Student: The target is a PepSY domain-containing protein.

Target sequence: MKHAVAVLAALLLHPSISCADDAWRITTRGYGPIRAGMTPAEAARLMGTRLKTFEDRPMDAFCDDLSPEKGFEGVSLMVQNGRITRVVLSKPTARTLSGIQVGDSTARLKQVFGARLEIQPHKYDDDGFYYFVWEQGKRFGVKFEIGGNRVTEIYAGDESIRYVEGCS

Starting minibinder: MEEEILSVFKGIVSEEELEELKKLFEEAEKEAGEDNPEKVIEVFVDKITEKFTGLSDEQKEELYRRLMPTLFHYEAKLDDRYVV

Predicted complex (target, then binder):
């Protein structure tokens, strides 16, 4: 009798377990199990999909951005010198542990984080801001990009979250 | 950690099967060392596939991909540094 084999096969087919995004939360170190310091191969294994550059061009060895080929809409990974340095969310694909997602208001951010917020004006947009929440020592954190009093993107990872223009 | 990881199986397996999985998880903790939780998950998946024959390598990897996010979520909640 193979009861356990049938049960485990059902687990692998059960959509509520594979679709439960409560475990894929944004932290100061990244997104779900994807953390700054991982290789792209480790991240691809955990995401279950190939990671690719824009138009599948060869990856730049110093800095590039990778996107999952399947799923994880709005998610990209910055890779520098073979290691992930930050994860970027441009859509409300996931929430932080405190529940913040793309599209949330700055009032919500101030309510949740209070004095933890470091607010900097946007370089190019008079109505834009960057809201940071850092670990002590500022080696890891989250940046909320703000436009129109709303979160437009969330960056999580190492000091590369400070970069304004990505790899350029 | 054990309770969080085993919660992945609740509502899908019987209570008897959940007890078997608990034993396998505790064996994996002893084998991998409690200070290496990623290794615990890898050993746990190995023990599941050894006990319940007929799972492919692809199904073993899918099990790993379902358990690892749960582990990291649990770990992130325990450490105030990660909380945003």
């Amino acid at each position: 009798m193979k009861h356990a084999v049938a049960v485990l096969a059902a687990l692998l087919l059960h959509p509520s377990i594979s679709c439960a995004d409560d475990a894929w939360r944004i932290t100061t170190r990244g997104y779900g199990p994807i953390r700054a310091g991982m290789t792209p191969a480790e991240a691809a294994r955990l995401m279950g999909t190939r990671l690719k550059t824009f138009e599948d061009r060869p990856m730049d060895a110093f800095c590039d951005d990778l996107s999952p080929e399947k799923g994880f809409e709005g998610v990209s990974l910055m890779v520098q010198n073979g290691r992930i340095t930050r994860v970027v969310l441009s859509k409300p694909t996931a929430r932080t542990l405190s529940g913040i997602q793309v599209g949330d208001s700055t009032a919500r951010l101030k309510q949740v984080f209070g004095a933890r917020l470091e607010i900097q004006p946007h370089k190019y947009d008079d109505d834009g801001f960057y809201y940071f929440v850092w670990e002590q020592g500022k080696r890891f954190g989250v940046k909320f990009e703000i436009g129109g009093n709303r979160v437009t993107e969330i960056y999580a990872g190492d000091e590369s979250i400070r970069y304004v223009e990505g790899c350029s | 950690m054990e309770e969080e990881i085993l919660s992945v199986f609740k509502g899908i397996v019987s209570e008897e099967e959940l007890e078997e999985l608990k034993k396998l998880f505790e064996e994996a903790e002893k084998e991998a060392g409690e200070d290496n939780p990623e290794k615990v998950i890898e050993v746990f998946v190995d023990k599941i596939t050894e006990k319940f024959t007929g799972l492919s390598d692809e199904q073993k990897e899918e099990l790993y991909r379902r358990l690892m996010p749960t582990l990291f979520h649990y770990e992130a909640k325990l450490d105030d540094r990660y909380v945003v």

Tutor: All structures and binding changes here are computed predictions, not measurements.

Student: The first trial is Glu17Leu + Tyr64Glu. Binder Glu17 touches target Val7, while Tyr64 lies against target Arg45 and Leu46, hydrogen-bonding to the arginine. Does the variant hold on as well as before?

Tutor: No, it is predicted to hold far less well. Leu17 reaches target Ala4, Val7 and Leu8, but Glu64 only grazes Arg45, which also loses its salt bridge to binder Glu61. Losing the aromatic ring probably outweighs any gain.

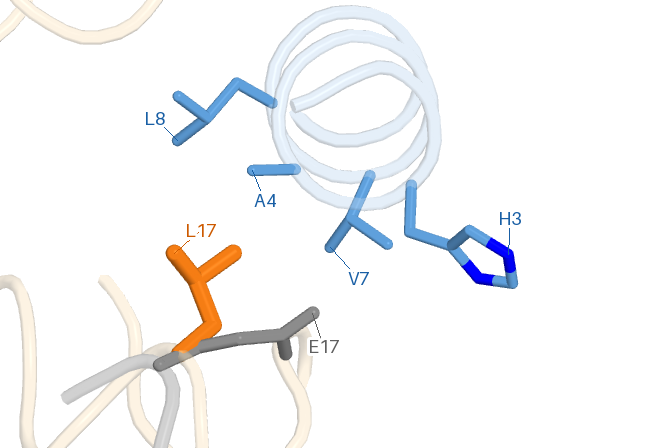
Glu17Leu beside target Ala4, Val7 and Leu8, with the old side chain gray, the new orange and target residues blue. The close-ups each come from a single predicted structure, whose polar contacts are dashed; a bond that most other predictions lack is treated as absent in the text.

Student: Tyr64Asp + Arg65Pro also replaces an arginine touching target Arg45, Leu46 and Gly48. Would it bind differently?

Tutor: Yes, far more weakly in the prediction, with no reliable pose. Proline may disrupt the binder's fourth helix, and aspartate cannot pack like tyrosine.

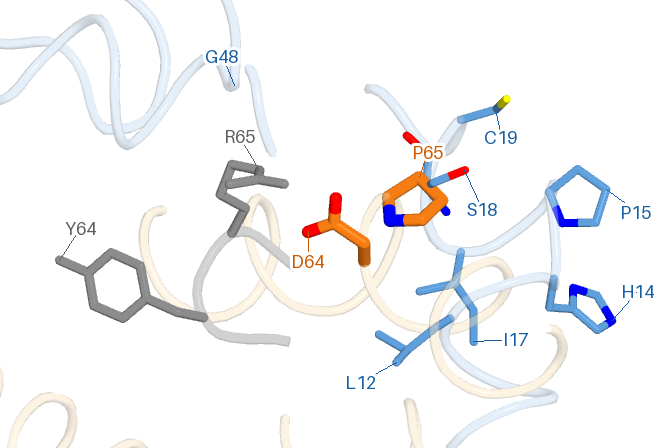
Tyr64Asp + Arg65Pro overlaid on the earlier pose, with target Leu12, His14 and Gly48.

Student: Binder Phe9 touches target Leu11, and Glu17 target Val7. Is Phe9Leu + Glu17Lys an improvement?

Tutor: No, a predicted step backward. Neither new residue keeps a steady contact and the pose shifts, suggesting a looser fit against the target's hydrophobic N-terminal helix.

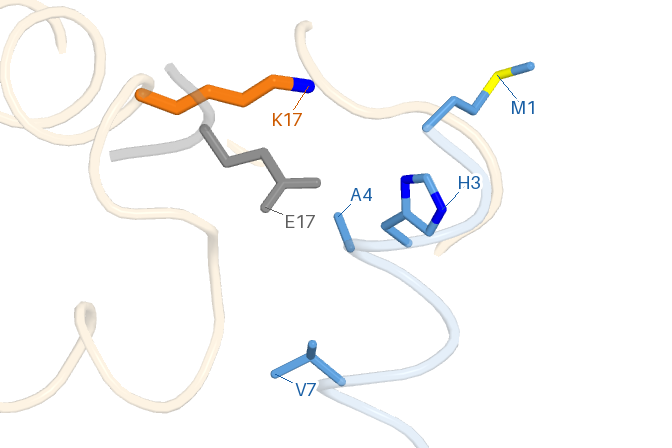
Glu17Lys with target His3, Ala4 and Val7.

Student: Binder Glu61 pairs with target Arg45, while Tyr82 touches target Thr27 and Arg29 and bonds backbone to backbone with Thr28. Does Glu61Asn + Tyr82Arg leave affinity intact?

Tutor: No, predicted affinity drops sharply, and the pose is uncertain. Asparagine cannot make the salt bridge, and target Arg29 may repel the new arginine.

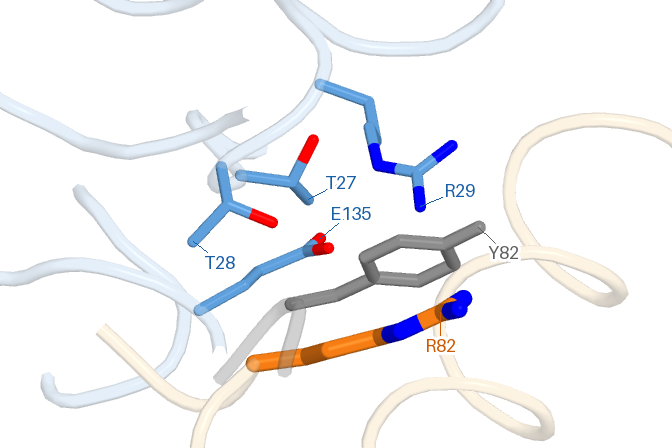
Tyr82Arg with target Thr27, Thr28 and Arg29.

Student: Binder His73 touches target Ala23. The terminal Val84 nestles among target Thr27, Thr96, Phe113, Val133 and Val142, its backbone bonding to Thr96, Leu97 and Ser98. How does His73Phe + Val84Gln affect the bound state?

Tutor: The modelled complex is greatly destabilised. Phe73 adds target Arg25 and Leu97, but the pose moves and Gln84 keeps only backbone bonds to Ser98. That largely nonpolar pocket probably suits glutamine poorly.

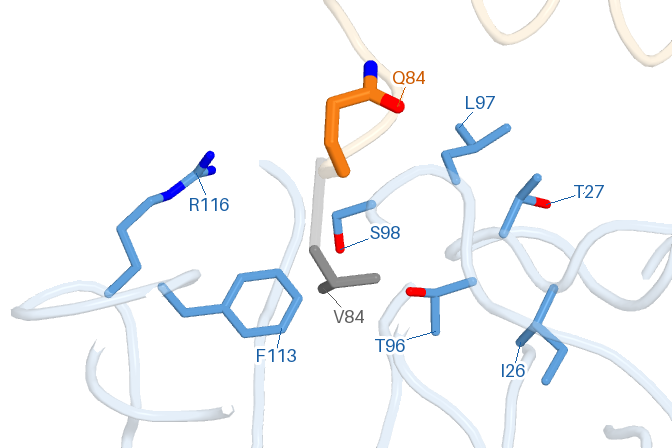
Val84Gln with target Thr96, Leu97, Ser98 and Phe113.

Student: Glu61Ser + Val84Ala changes the same salt-bridging glutamate and pocket valine. How should it rank?

Tutor: Far below the start in predicted binding, without a dependable pose. Alanine may underfill the pocket, though the lost charge could also matter.

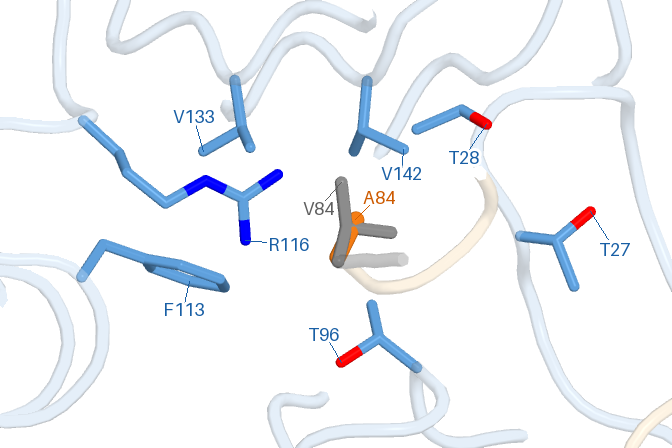
Val84Ala with target Phe113, Val133 and Val142.

Student: Binder Glu62 touches target Leu12, while Val83 touches target Leu97 and bonds through its backbone to Arg116. Does Glu62Ala + Val83Phe hold on as well?

Tutor: Yes, and it is predicted to hold better, so it becomes the working design. Those contacts persist, and Phe83 also rests on target Ser98. The broader ring may help, as may removing a charge beside leucine; this trial cannot separate them.

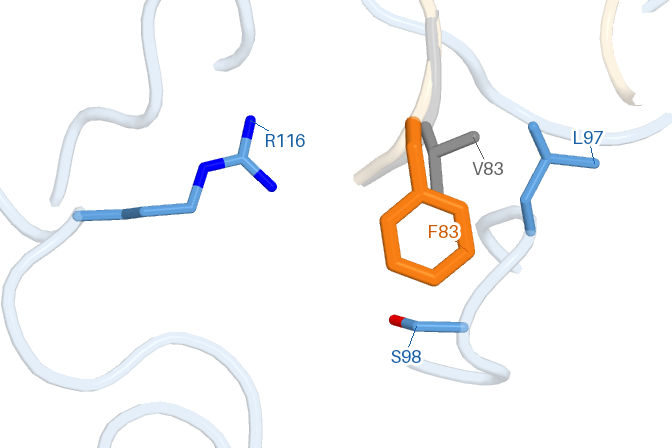
Val83Phe with target Leu97, Ser98 and Arg116.

Student: In this working design, neither Phe9 nor Glu20 steadily touches the target. Would Phe9Tyr + Glu20Tyr bind differently?

Tutor: Yes, predicted binding is much weaker. Tyr9 meets target Leu11 and Tyr20 target His3, while binder Ile12 loses Leu11 and binder Arg81 loses target Glu135. These exchanges don't explain so large a drop.

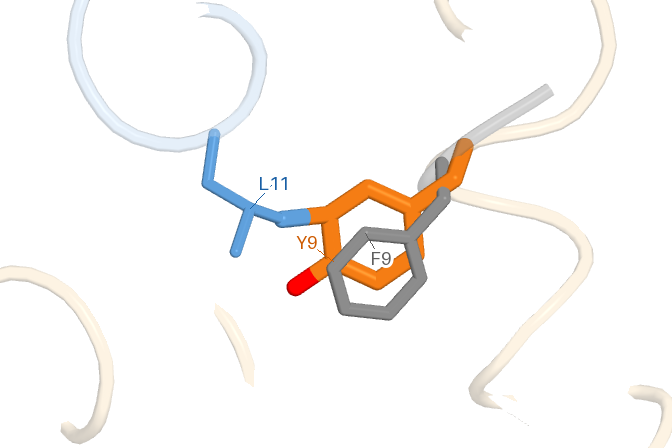
Phe9Tyr with target Leu11.

Student: Binder Val13 grazes target Val7, and Arg66 hydrogen-bonds to target Ser18. Is Val13Ala + Arg66Lys an improvement?

Tutor: No, it is predicted to be on par, and isn't kept. Ala13 still grazes Val7, while Lys66 exchanges the hydrogen bond for contact with target Leu11, perhaps an even trade.

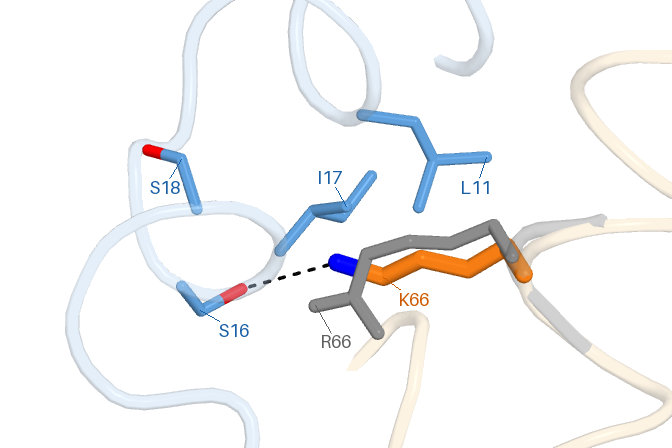
Arg66Lys with target Leu11 and Ser18.

Student: Binder Tyr64 leans on and bonds to target Arg45, and His73 touches target Ala23. Does Tyr64Arg + His73Ser leave affinity intact?

Tutor: No, computed affinity falls steeply. Ser73 retains Ala23, and Arg64 gains a salt bridge to target Glu42 but sits against Arg45. Repulsion may contribute, although acidic replacements also fare badly, hinting that the ring itself matters.

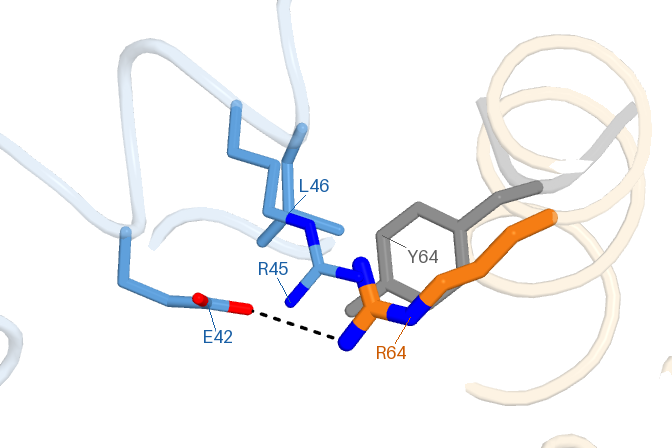
Tyr64Arg with target Glu42, Arg45 and Leu46.

Student: Binder Ala76 brushes target Thr27 and Leu97, and Tyr82 lies on target Thr27 and Arg29. What does Ala76Val + Tyr82Trp do to the bound state?

Tutor: It is predicted to destabilise it. Val76 packs more closely and Trp82 adds target Arg35, but binder Arg81 loses its backbone bond to target Thr28. The extra bulk may displace the binder's tail.

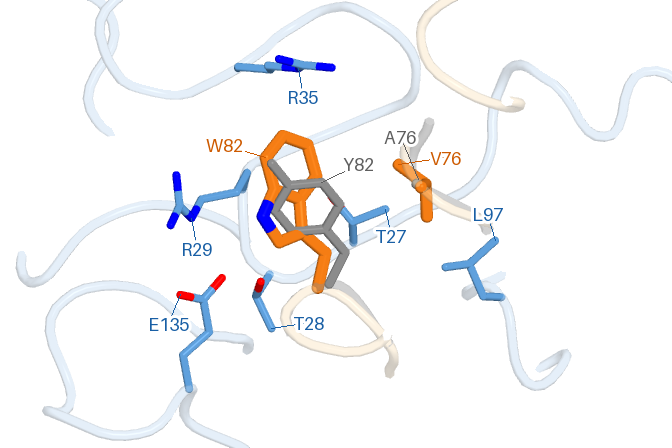
Ala76Val + Tyr82Trp with target Thr27, Thr28, Arg29, Arg35 and Leu97.

Student: Binder Pro69 sits against target Trp24 and Pro33, and Phe72 against target Pro33 and Arg35. Where does Pro69Gly + Phe72His rank?

Tutor: Far below the working design in predicted binding. Gly69 hardly reaches its partners, and His72 keeps only Pro33. Lost hydrophobic packing is a likely cause, and glycine may loosen the helix.

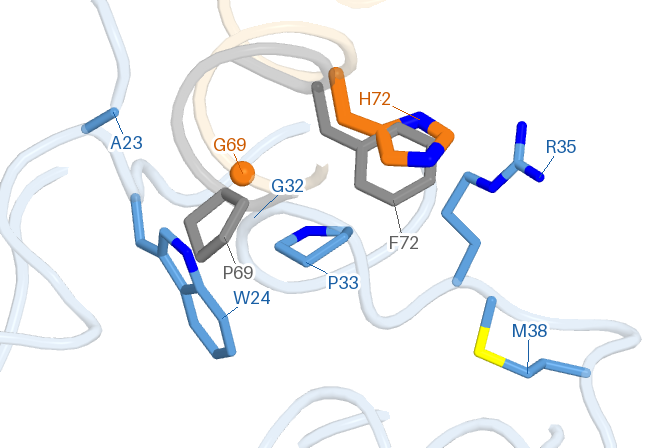
Pro69Gly + Phe72His with target Trp24, Pro33 and Arg35.

Student: Phe72Val + Lys77Phe replaces that same phenylalanine and a lysine skimming target Leu97. Does it hold on as well?

Tutor: No, its expected hold is far weaker. Val72 touches target Gly32 and Pro33 but not Arg35, Phe77 finds no steady partner, and the tail loses backbone bonds to target Thr28 and Leu97. Valine may be too short to replace the ring.

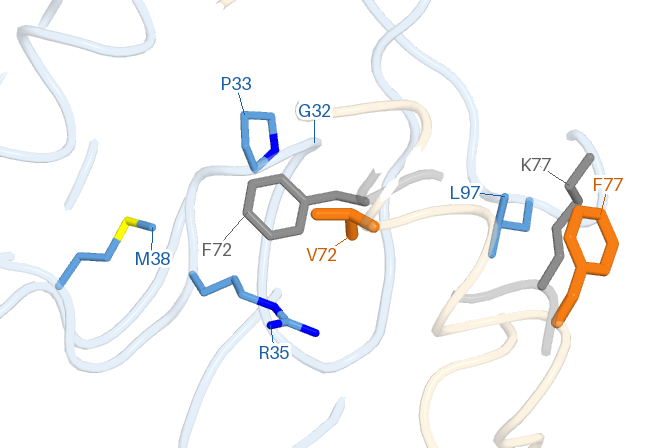
Phe72Val + Lys77Phe with target Gly32, Pro33, Arg35 and Leu97.

Student: Would Arg66Lys + His73Asp, changing the residues that contact target Ser18 and Ala23, bind differently?

Tutor: Yes, far more weakly by prediction. Neither replacement makes lasting contact. Since Lys66 is tolerated alongside Ala13, aspartate is the likelier culprit, perhaps repelled by target Asp21 and Asp22.

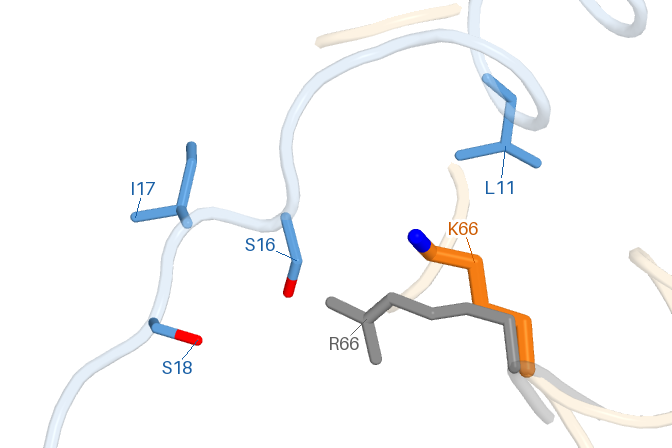
Arg66Lys with target Leu11, Ser16, Ile17 and Ser18.

Student: Phe72Tyr + Tyr82Phe alters the rings beside target Pro33 and Arg29, respectively. Is it an improvement?

Tutor: No, predicted binding is about level, so the working design stays. Both rings keep their partners; Tyr72 adds a backbone hydrogen bond to target Arg35, which Phe82 now touches too. The rings seem to matter more than the hydroxyls.

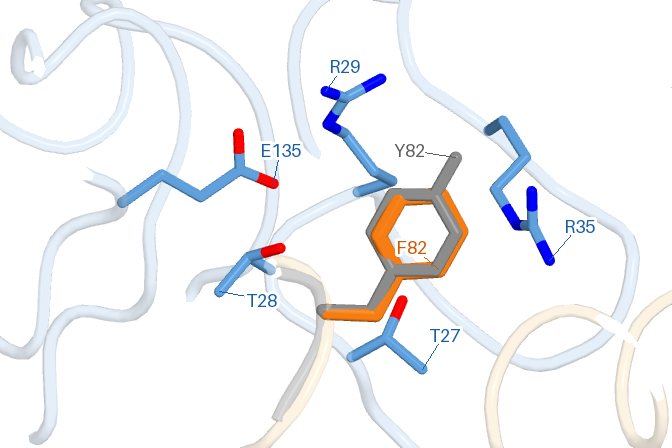
Tyr82Phe with target Thr27, Arg29 and Arg35.

Student: Binder Arg66 bonds to target Ser18, and Pro69 rests on target Trp24 and Pro33. Does Arg66Lys + Pro69Ala leave affinity unchanged?

Tutor: No, predicted affinity actually increases, and both mutations are kept. Lys66 touches target Leu12 and forms a salt bridge with target Asp21, while Ala69 retains proline's partners. Alanine may favor a more regular helix, positioning lysine for a bridge it lacks in the earlier trials, but neither mutation is tested alone.

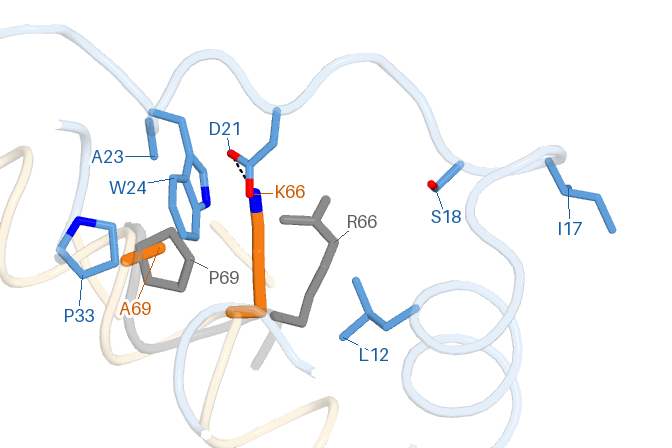
Arg66Lys + Pro69Ala with target Leu12, Asp21, Trp24 and Pro33.

Student: Which design is best overall?

Tutor: The one carrying Glu62Ala + Arg66Lys + Pro69Ala + Val83Phe. It is predicted to bind far better than the start, with a confidently modelled interface.

Its sequence: MEEEILSVFKGIVSEEELEELKKLFEEAEKEAGEDNPEKVIEVFVDKITEKFTGLSDEQKEALYRKLMATLFHYEAKLDDRYFV

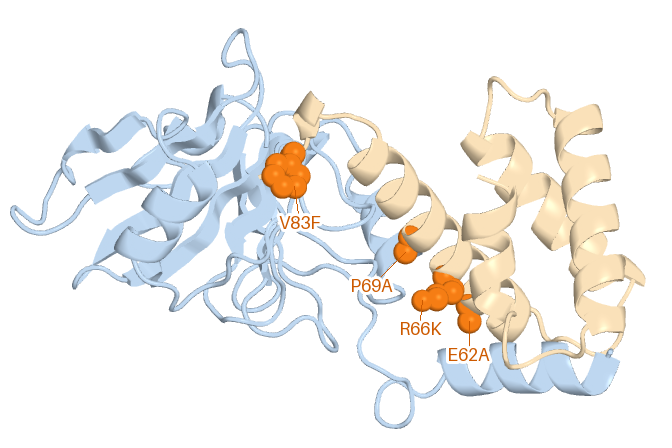
The final complex, with the target pale blue, the binder pale orange and side chains that differ from the start as orange spheres.

Student: What does this target want from a binder?

Tutor: Mutations come in pairs here, so single-position preferences are inferences. In the binder's tail, the predictions favor valine at 84 for the pocket lined by target Phe113, Val133 and Val142, phenylalanine at 83, and tyrosine or phenylalanine at 82, with backbone bonds to target Thr28, Leu97 and Ser98 preserved.

Along the binder's fourth helix, they favor Glu61 and Tyr64 against target Arg45, Ala62 beside target Leu12, and Lys66 near target Asp21, together with Ala69 against target Trp24 and Pro33. Position 72 suits phenylalanine or tyrosine, and His73 is best retained.

They disfavor charge at 64, proline at 65, glycine at 69, smaller residues at 72, aspartate at 73, arginine or tryptophan at 82, and a polar or undersized residue at 84.